# Designing a minibinder for a PIN domain nuclease

The target is a PIN domain nuclease from unclassified Candidatus Nanohaloarchaea.

Target sequence: MKSEKNCFADSTFLIDLAKGVKEAKSIRKKAKIISTSKLCVYELAKFSGFDLDKVDENKTEHLELGDIRKAGDIYRELRRKGEMINQIDILIASQAIKRDKKLLTADSDFKKIEEVETRFYREI

Starting binder sequence: NEEEEERLEELREAMERLLEEFAKFLEENGLLDAEPDDVEGQADFFHWLYGPSLAELSDEEQEEYIDEFEEFAMRRWRRLKARRR

Predicted starting complex, target first:
């Protein structure tokens, strides 16, 4: 059972937090560590006012070769099932899996990846 | 103990610096006219994104620190709005 206090967030969670969504705020208060993918940091960098130089490096995770291998495995399984999803999301899920963390998300497409343990913090 | 008191003082100083940076962020990005919930979300997000690790705090201390930052950030936003009148 993966910890509720050490979570890996996708872009939907980060955006919800920035919009003041109550469920995201509650998680922010209770979680000891919320980290995200550098792929999600790229999504944040698209917004005016984002300051990459000030981002706490301990909150972001690199994409490692092990993550890429896992993502390839997931991609082939999803293709075999006819259930393909956004390919960046496959990489994010693989990072959560390899780090043994729950994935904080509001994106129901992650249900298609059986191996990732997800925390759907609000109704979609 | 003395180590805990030093850590809490460091966190208080970090809060003060980050609140000043948040106030500048609001002005520079035209957010003074945003809705209160949007400003609140921006404050919480700003704090998570740019703020220090809170992992060493107790659960109660962490919640208090996060709530305090948000409260002070909202006070600064309201002050900045009022000065434009």
């Amino acid at each position: 059972m993966k910890s509720e206090k050490n979570c890996f967030a996708d872009s939907t969670f980060l955006i919800d937090l920035a919009k003041g969504v109550k469920e995201a705020k509650s998680i922010r208060k209770k979680a000891k560590i919320i980290s995200t993918s550098k792929l999600c940091v790229y999504e944040l960098a698209k917004f005016s006012g984002f300051d990459l130089d000030k981002v706490d490096e301990n909150k972001t995770e690199h994409l490692e070769l092990g993550d890429i291998r896992k993502a390839g495995d997931i991609y082939r399984e999803l293709r075999r099932k006819g259930e393909m999803i956004n390919q960046i999301d496959i990489l994010i899920a693989s990072q959560a899996i390899k780090r043994d963390k729950k994935l904080l998300t509001a994106d129901s497409d992650f249900k298609k990846i059986e191996e990732v343990e997800t925390r759907f913090y609000r109704e979609i | 103990n003395e180590e805990e008191e030093e850590r809490l003082e460091e966190l208080r100083e970090a809060m003060e610096r980050l609140l000043e940076e948040f106030a500048k962020f609001l002005e520079e990005n035209g957010l003074l006219d945003a809705e209160p919930d949007d400003v609140e979300g921006q404050a919480d997000f700003f704090h998570w994104l740019y703020g220090p690790s809170l992992a060493e705090l107790s659960d109660e201390e962490q919640e208090e620190y996060i709530d305090e930052f948000e409260e002070f950030a909202m006070r600064r936003w309201r002050r900045l709005k009022a000065r434009r009148r």

All structures and binding outcomes here are predicted from models of the complex, not measured.

## Candidate 1: E40D/L49M

E40D/L49M gives a much worse predicted binder, and the starting design remains the parent. Both sites, in binder helix 2, keep their partners: D40 pairs with target K25, and M49 lies against target F50 and V55. Elsewhere, binder F45 leaves target L14 for F50, and binder E70 switches from target K25 to K29. The shorter acid may pull the interface out of position, but neither edit is tested alone.

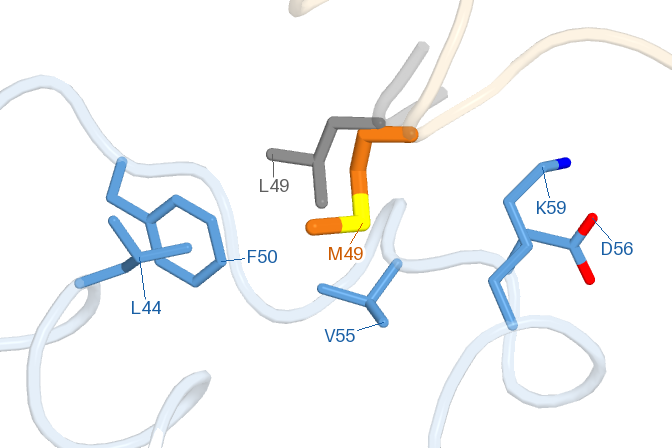
L49M near target L44, F50, V55, D56 and K59, with the old side chain gray, the new one orange and target residues blue. Each close-up shows one of several predicted models, with close polar atoms joined by dashes; only those that persist from model to model count as bonds in the text.

## Candidate 2: E21D/D38E

E21D/D38E, placed in the parent, shifts predicted binding favorably and is carried forward. In binder helix 1, D21 preserves the salt bridge to target K54. In helix 2, E38 only grazes target A18 and K19, as the aspartate did. These contacts do not explain the gain.

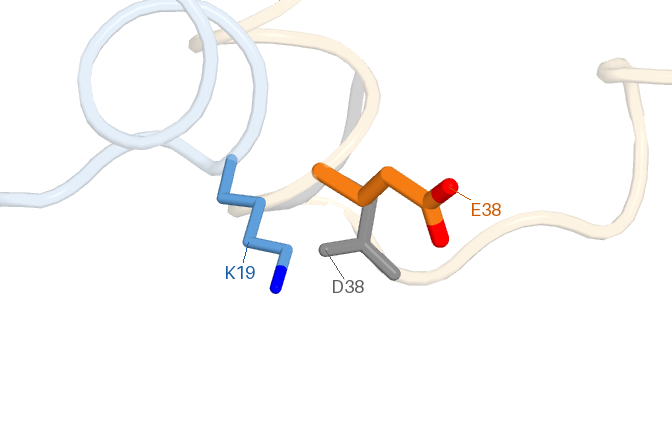
D38E beside target K19.

## Candidate 3: F45H/L54A

With F45H/L54A applied, predicted binding is roughly maintained, and the parent stays. In binder helix 2, H45 still meets target L17, A18 and L44 but loses L14. The binder's loop residue 54 gives up only a glancing contact with target R28 and K32. The hydrophobic patch facing position 45 apparently tolerates a smaller, more polar ring.

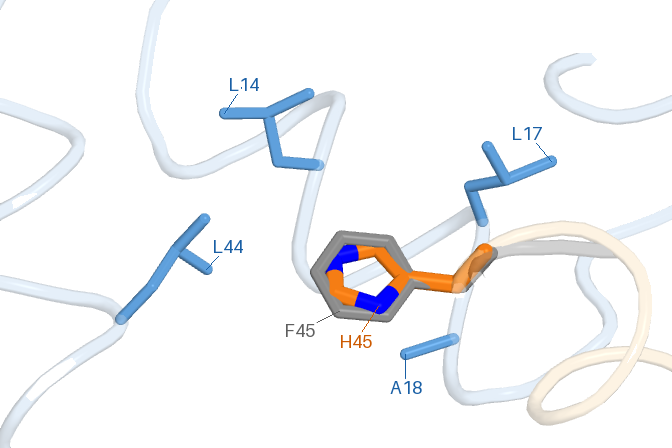
F45H among target L14, L17, A18 and L44.

## Candidate 4: E40I/E63Q

E40I/E63Q is predicted to yield a far looser binder and is discarded. In the parent, E40 pairs with target K25, and E63 of helix 3 rests against target K29. The candidate has no reliably modeled pose, so its contacts are unknown. Removing negative charge opposite these lysines is a plausible cause.

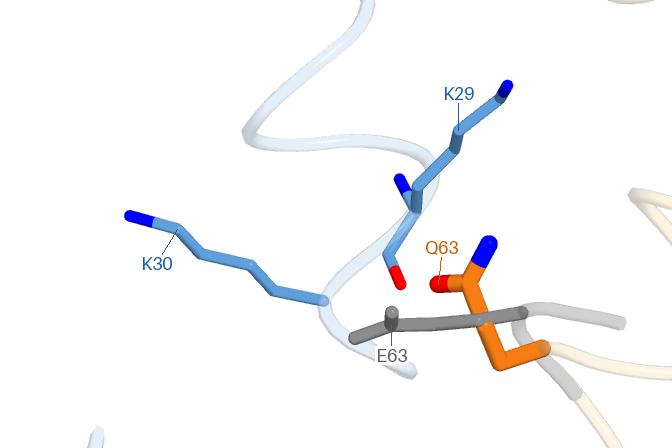
E63Q near target K29 and K30.

## Candidate 5: N29S/F45L/L49M

The modeled complex suggests that N29S/F45L/L49M tightens binding, and it becomes the parent. In binder helix 1, S29 gives up hydrogen bonds to target S48 and G49. Binder L45 covers target L14, L17 and A18 but no longer L44. Binder M49 stays against target F50 and V55 and adds a backbone-to-backbone hydrogen bond with D56.

Aliphatic side chains may settle better onto this nonpolar surface, though the credit cannot be divided. The reappearance of L49M makes E40D the likelier liability in candidate 1.

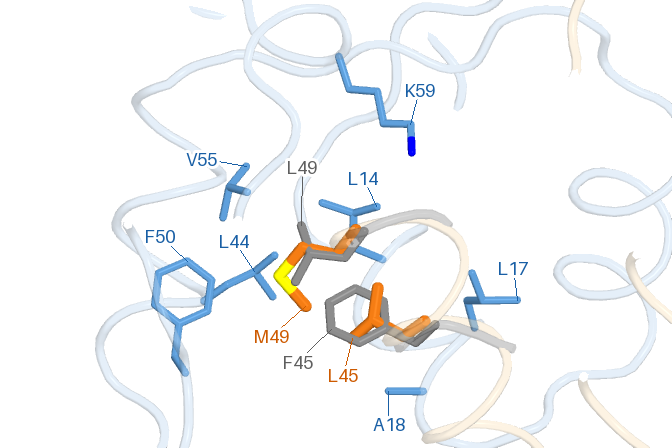
L49M and F45L with target L14, L17, A18, L44, F50, V55 and K59.

## Candidate 6: L57F/Q62Y

L57F/Q62Y leads to a large predicted affinity loss and is dropped. Binder loop residue 57 keeps its backbone hydrogen bond to target K32. In helix 3, Y62 spreads across target K29 to K32 and hydrogen bonds to R28 and A31. However, binder L45 loses target L14, and binder Q42 loses its backbone bond to target A18. Added bulk on one side may unseat the other.

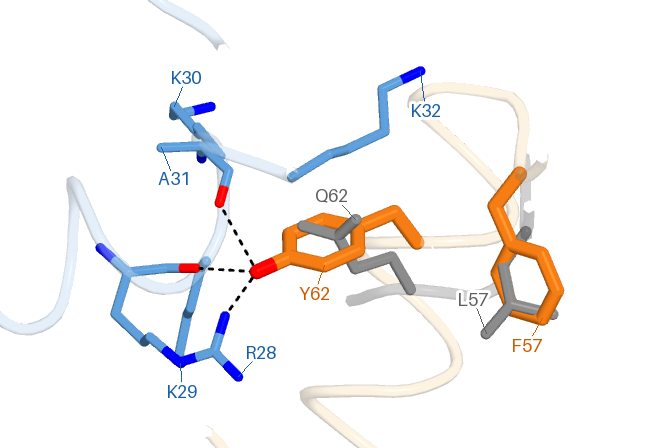
Q62Y and L57F beside target R28, K29, K30, A31 and K32.

## Candidate 7: L32A/W48Y/E70L

L32A/W48Y/E70L makes a much worse binder in the prediction, so the parent stands. Binder loop residue 32 has no persistent target contact in either form. In helix 2, Y48 reproduces most of the tryptophan's interactions with target L14, R28, I34 and K59, losing T36. In helix 3, L70 cannot form the salt bridge to target K25, which is the most evident suspect.

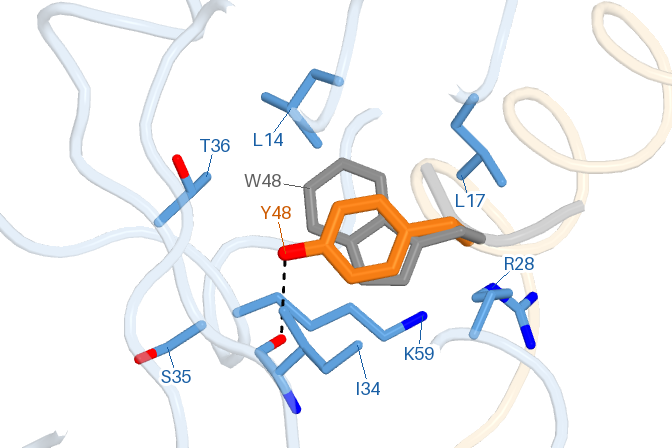
W48Y with target L14, L17, R28, I34, S35, T36 and K59.

## Candidate 8: W48Y/A55S/Q62R/R85Q

Placed in the parent, W48Y/A55S/Q62R/R85Q moves predicted binding favorably, and all four edits are kept. Binder Y48 behaves as in candidate 7, suggesting that the other edits caused that loss. Binder loop residue 55, which formerly brushed target K32, now rests on I33. Binder R62 hydrogen bonds to the backbone of target K30 and A31, despite approaching the like-charged K5. The terminal Q85 makes no lasting contact.

Binder H47 also gains target R28, while binder L57 and D59 release target K32. No single edit can claim the improvement.

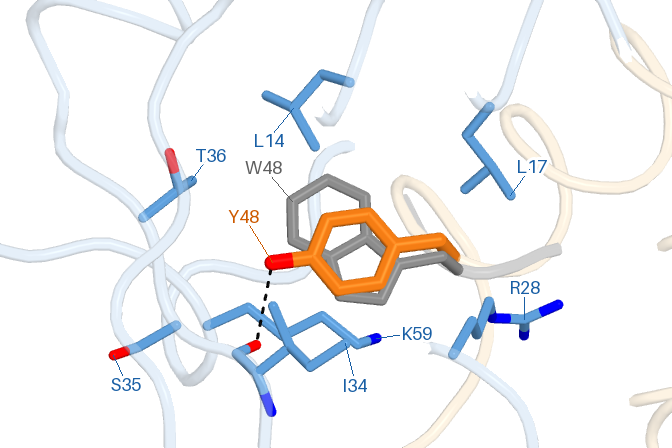
W48Y surrounded by target L14, L17, R28, I34, S35, T36 and K59.

## Candidate 9: A14L/F25Y/Q42N

With A14L/F25Y/Q42N applied, binding is expected to be greatly reduced, and the edits are set aside. In binder helix 1, residue 14 stays clear of the target, and Y25 lies on target G49 as the phenylalanine did. In helix 2, N42 adds a hydrogen bond to the backbone of target A18. Binder Y50 loses its packing against target D51, but this hardly explains so large a drop.

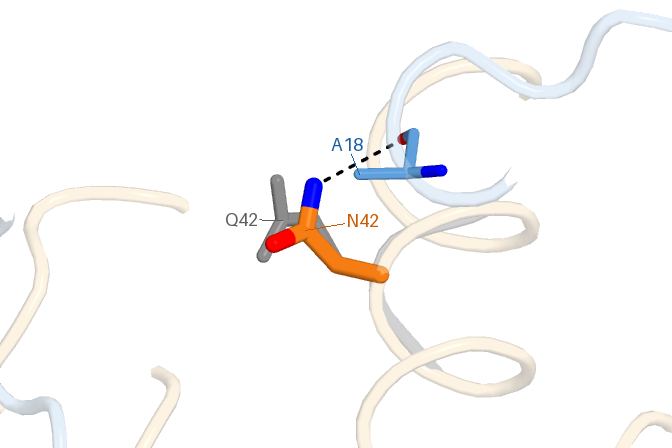
Q42N beside target A18.

## Candidate 10: A23G/F25Y/S29N

A23G/F25Y/S29N yields a looser predicted binder and is not kept. All three sites lie in binder helix 1. G23 has no stable target contact, Y25 remains on target G49, and N29 skims target S48 and G49 without restoring its earlier hydrogen bonds. Glycine may destabilize the helix, although F25Y is also under suspicion.

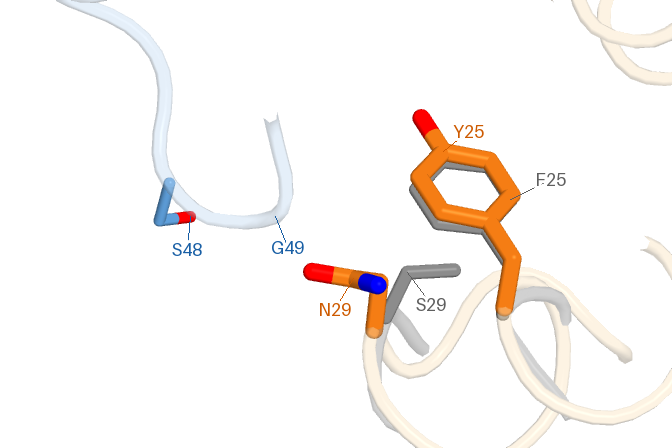
F25Y and S29N near target S48 and G49.

## Candidate 11: D59Q/E70D

The model suggests that D59Q/E70D leaves binding essentially unchanged, and the parent is retained. In binder helix 3, Q59 trades a salt bridge with target K5 for contact with K30, while D70 still pairs with target K25. Binder D44 gains salt bridges to target K25 and R28, which may compensate. Comparison with E70L suggests that charge matters more than length at position 70.

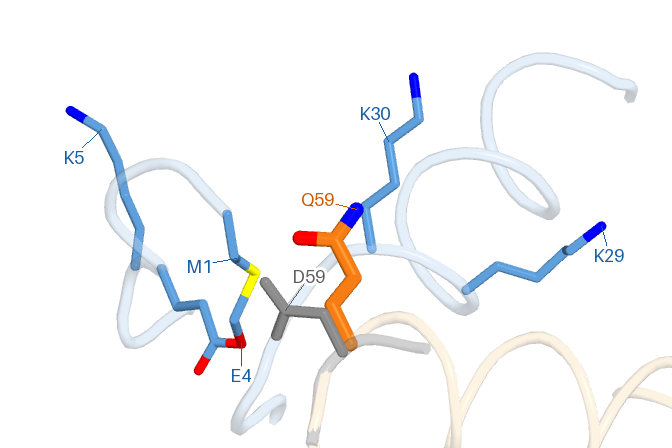
D59Q with target M1, E4, K5, K29 and K30.

## Candidate 12: F25Y/S53D

F25Y/S53D brings a predicted affinity loss and is left behind. Binder Y25 again sits on target G49. Binder loop residue 53 loses its faint contact with target D56 and K59, and binder D59 parts from target K5. The new aspartate may be repelled by target D56, or the tyrosine hydroxyl may be awkward to accommodate.

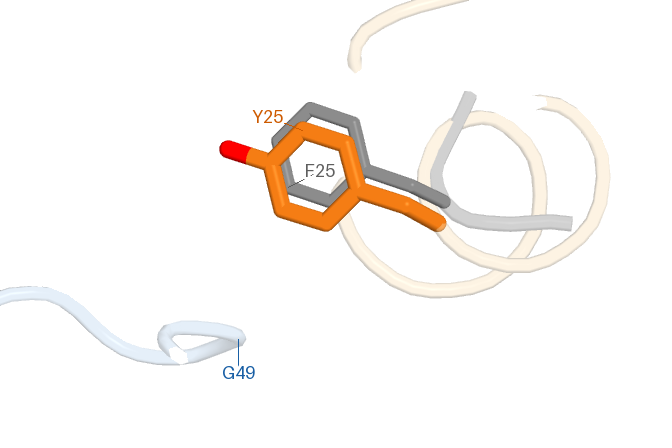
F25Y against target G49.

## Candidate 13: F25Y/Q42N/E70L/R76V

F25Y/Q42N/E70L/R76V is modeled as a much worse binder, and the parent holds. Binder Y25 and N42 meet target G49 and A18 as in candidate 9, and position 76 in helix 3 stays off the interface. Binder L70 again forfeits the salt bridge to target K25. Binder D44 gains one with target R28, apparently without making up the difference.

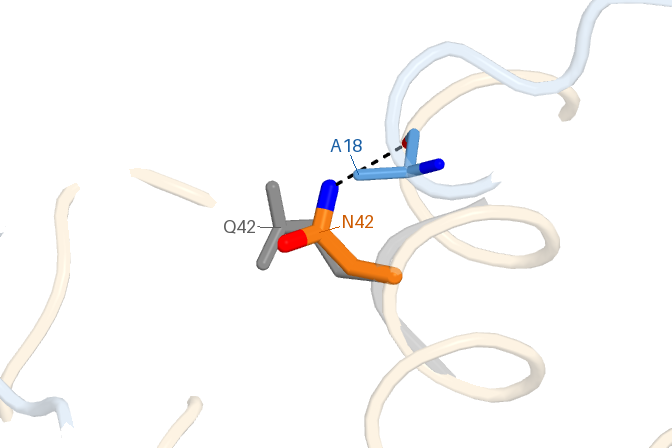
Q42N next to target A18.

## Candidate 14: L45K/Y48E/Y50L/I66W

L45K/Y48E/Y50L/I66W, introduced into the parent, shifts predicted binding very unfavorably and is discarded. No dependable pose emerges. The edits put charges where binder L45 and Y48 cover target L14, remove the Y50 hydroxyl that can bond to the target D51 backbone, and enlarge binder residue 66 opposite target R28 and K29. Burying charge is probably costly, but any of these changes could contribute.

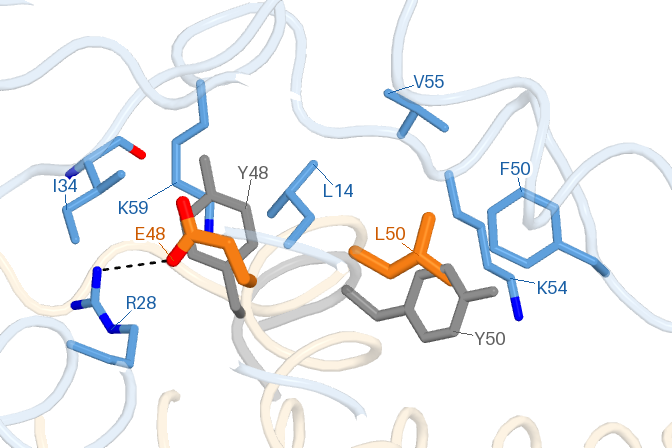
Y48E and Y50L with target L14, R28, I34, F50, K54, V55 and K59.

## Candidate 15: K24A/F25Y/Q42N

With K24A/F25Y/Q42N applied, predicted binding is reduced, and the parent is unchanged. Position 24 in binder helix 1 has no regular target partner. Binder Y25 keeps target G49, and binder N42 again adds its bond to target A18, so the contacts leave the loss unexplained. Every candidate carrying F25Y fares worse, which implicates the hydroxyl without isolating it.

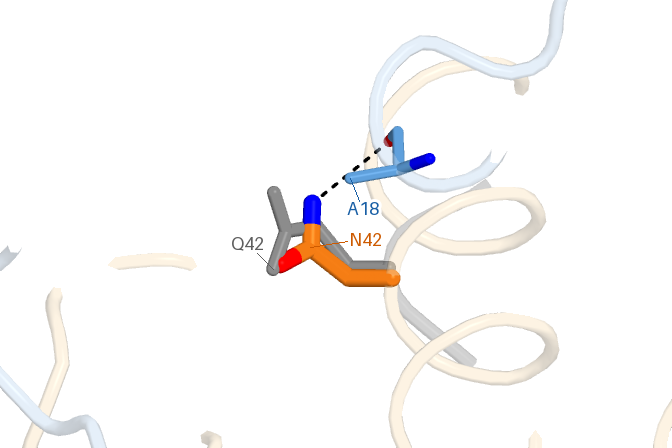
Q42N alongside target A18.

## Candidate 16: E40H/D44K/S55D/I66L

E40H/D44K/S55D/I66L yields a far looser binder in the model and is not adopted. Binder H40 replaces the salt bridge to target K25 with a hydrogen bond. In the same helix, K44 keeps target L17 but brings positive charge against K25 and R28. Binder D55 stays on target I33, while binder L66 keeps target R28 and loses K29. Poorer charge complementarity is a likely cause, despite a new salt bridge from binder D37 to target K25.

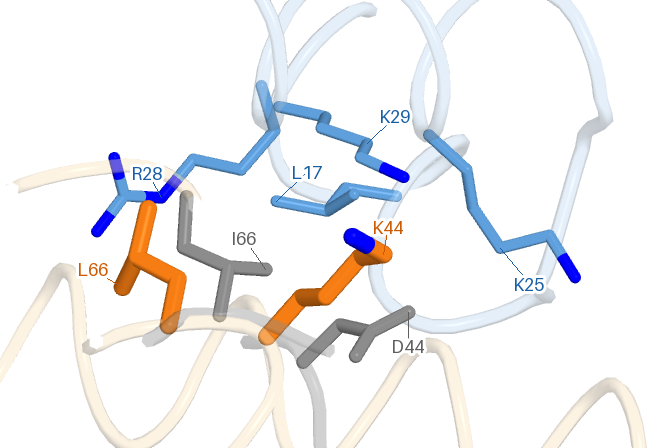
D44K and I66L near target L17, K25, R28 and K29.

## What this target wants from a binder

The best design is candidate 8, which carries E21D/N29S/D38E/F45L/W48Y/L49M/A55S/Q62R/R85Q. It is predicted to bind far better than the starting design, with a confidently modeled interface.

Final binder sequence: NEEEEERLEELREAMERLLEDFAKFLEESGLLDAEPDEVEGQADLFHYMYGPSLSELSDEEREEYIDEFEEFAMRRWRRLKARRQ

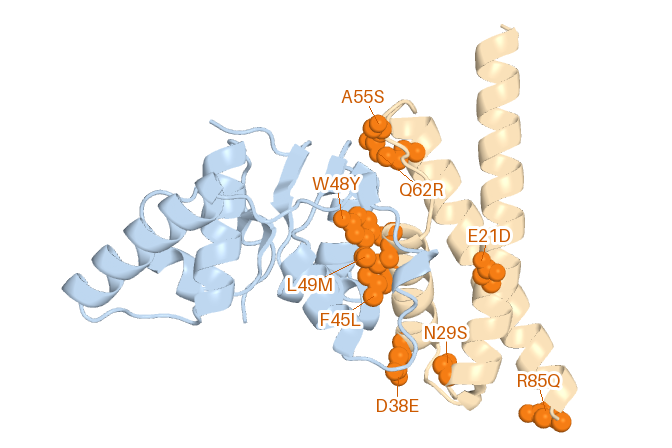
The final complex, with the target pale blue, the binder pale orange and side chains that differ from the start as orange spheres.

The predictions favor an uncharged, largely hydrophobic center on binder helix 2. Binder L45 covers target L14 and A18, and binder M49 covers target L44, F50 and V55. Position 48 suits an aromatic hydrogen bond donor, tyrosine or tryptophan, that reaches the target I34 backbone. Binder Y50 similarly combines packing with a bond to the target D51 backbone.

Around this center, the models favor acids facing the target's lysines. Target K25 appears especially important: binder position 40 does best as glutamate, while position 70 accepts either acid. Binder D21 pairs with target K54, and binder D67 with target K29. Binder F25, Q42 and I66 are best retained, and arginine at 62 is compatible with the target backbone at K30 and A31.

The predictions disfavor removing acids near target K25, placing lysine at binder position 44, charging the hydrophobic center, adding aromatic bulk at 57 and 62 together, and using tyrosine at 25. Because every candidate combines edits, these preferences remain inferences.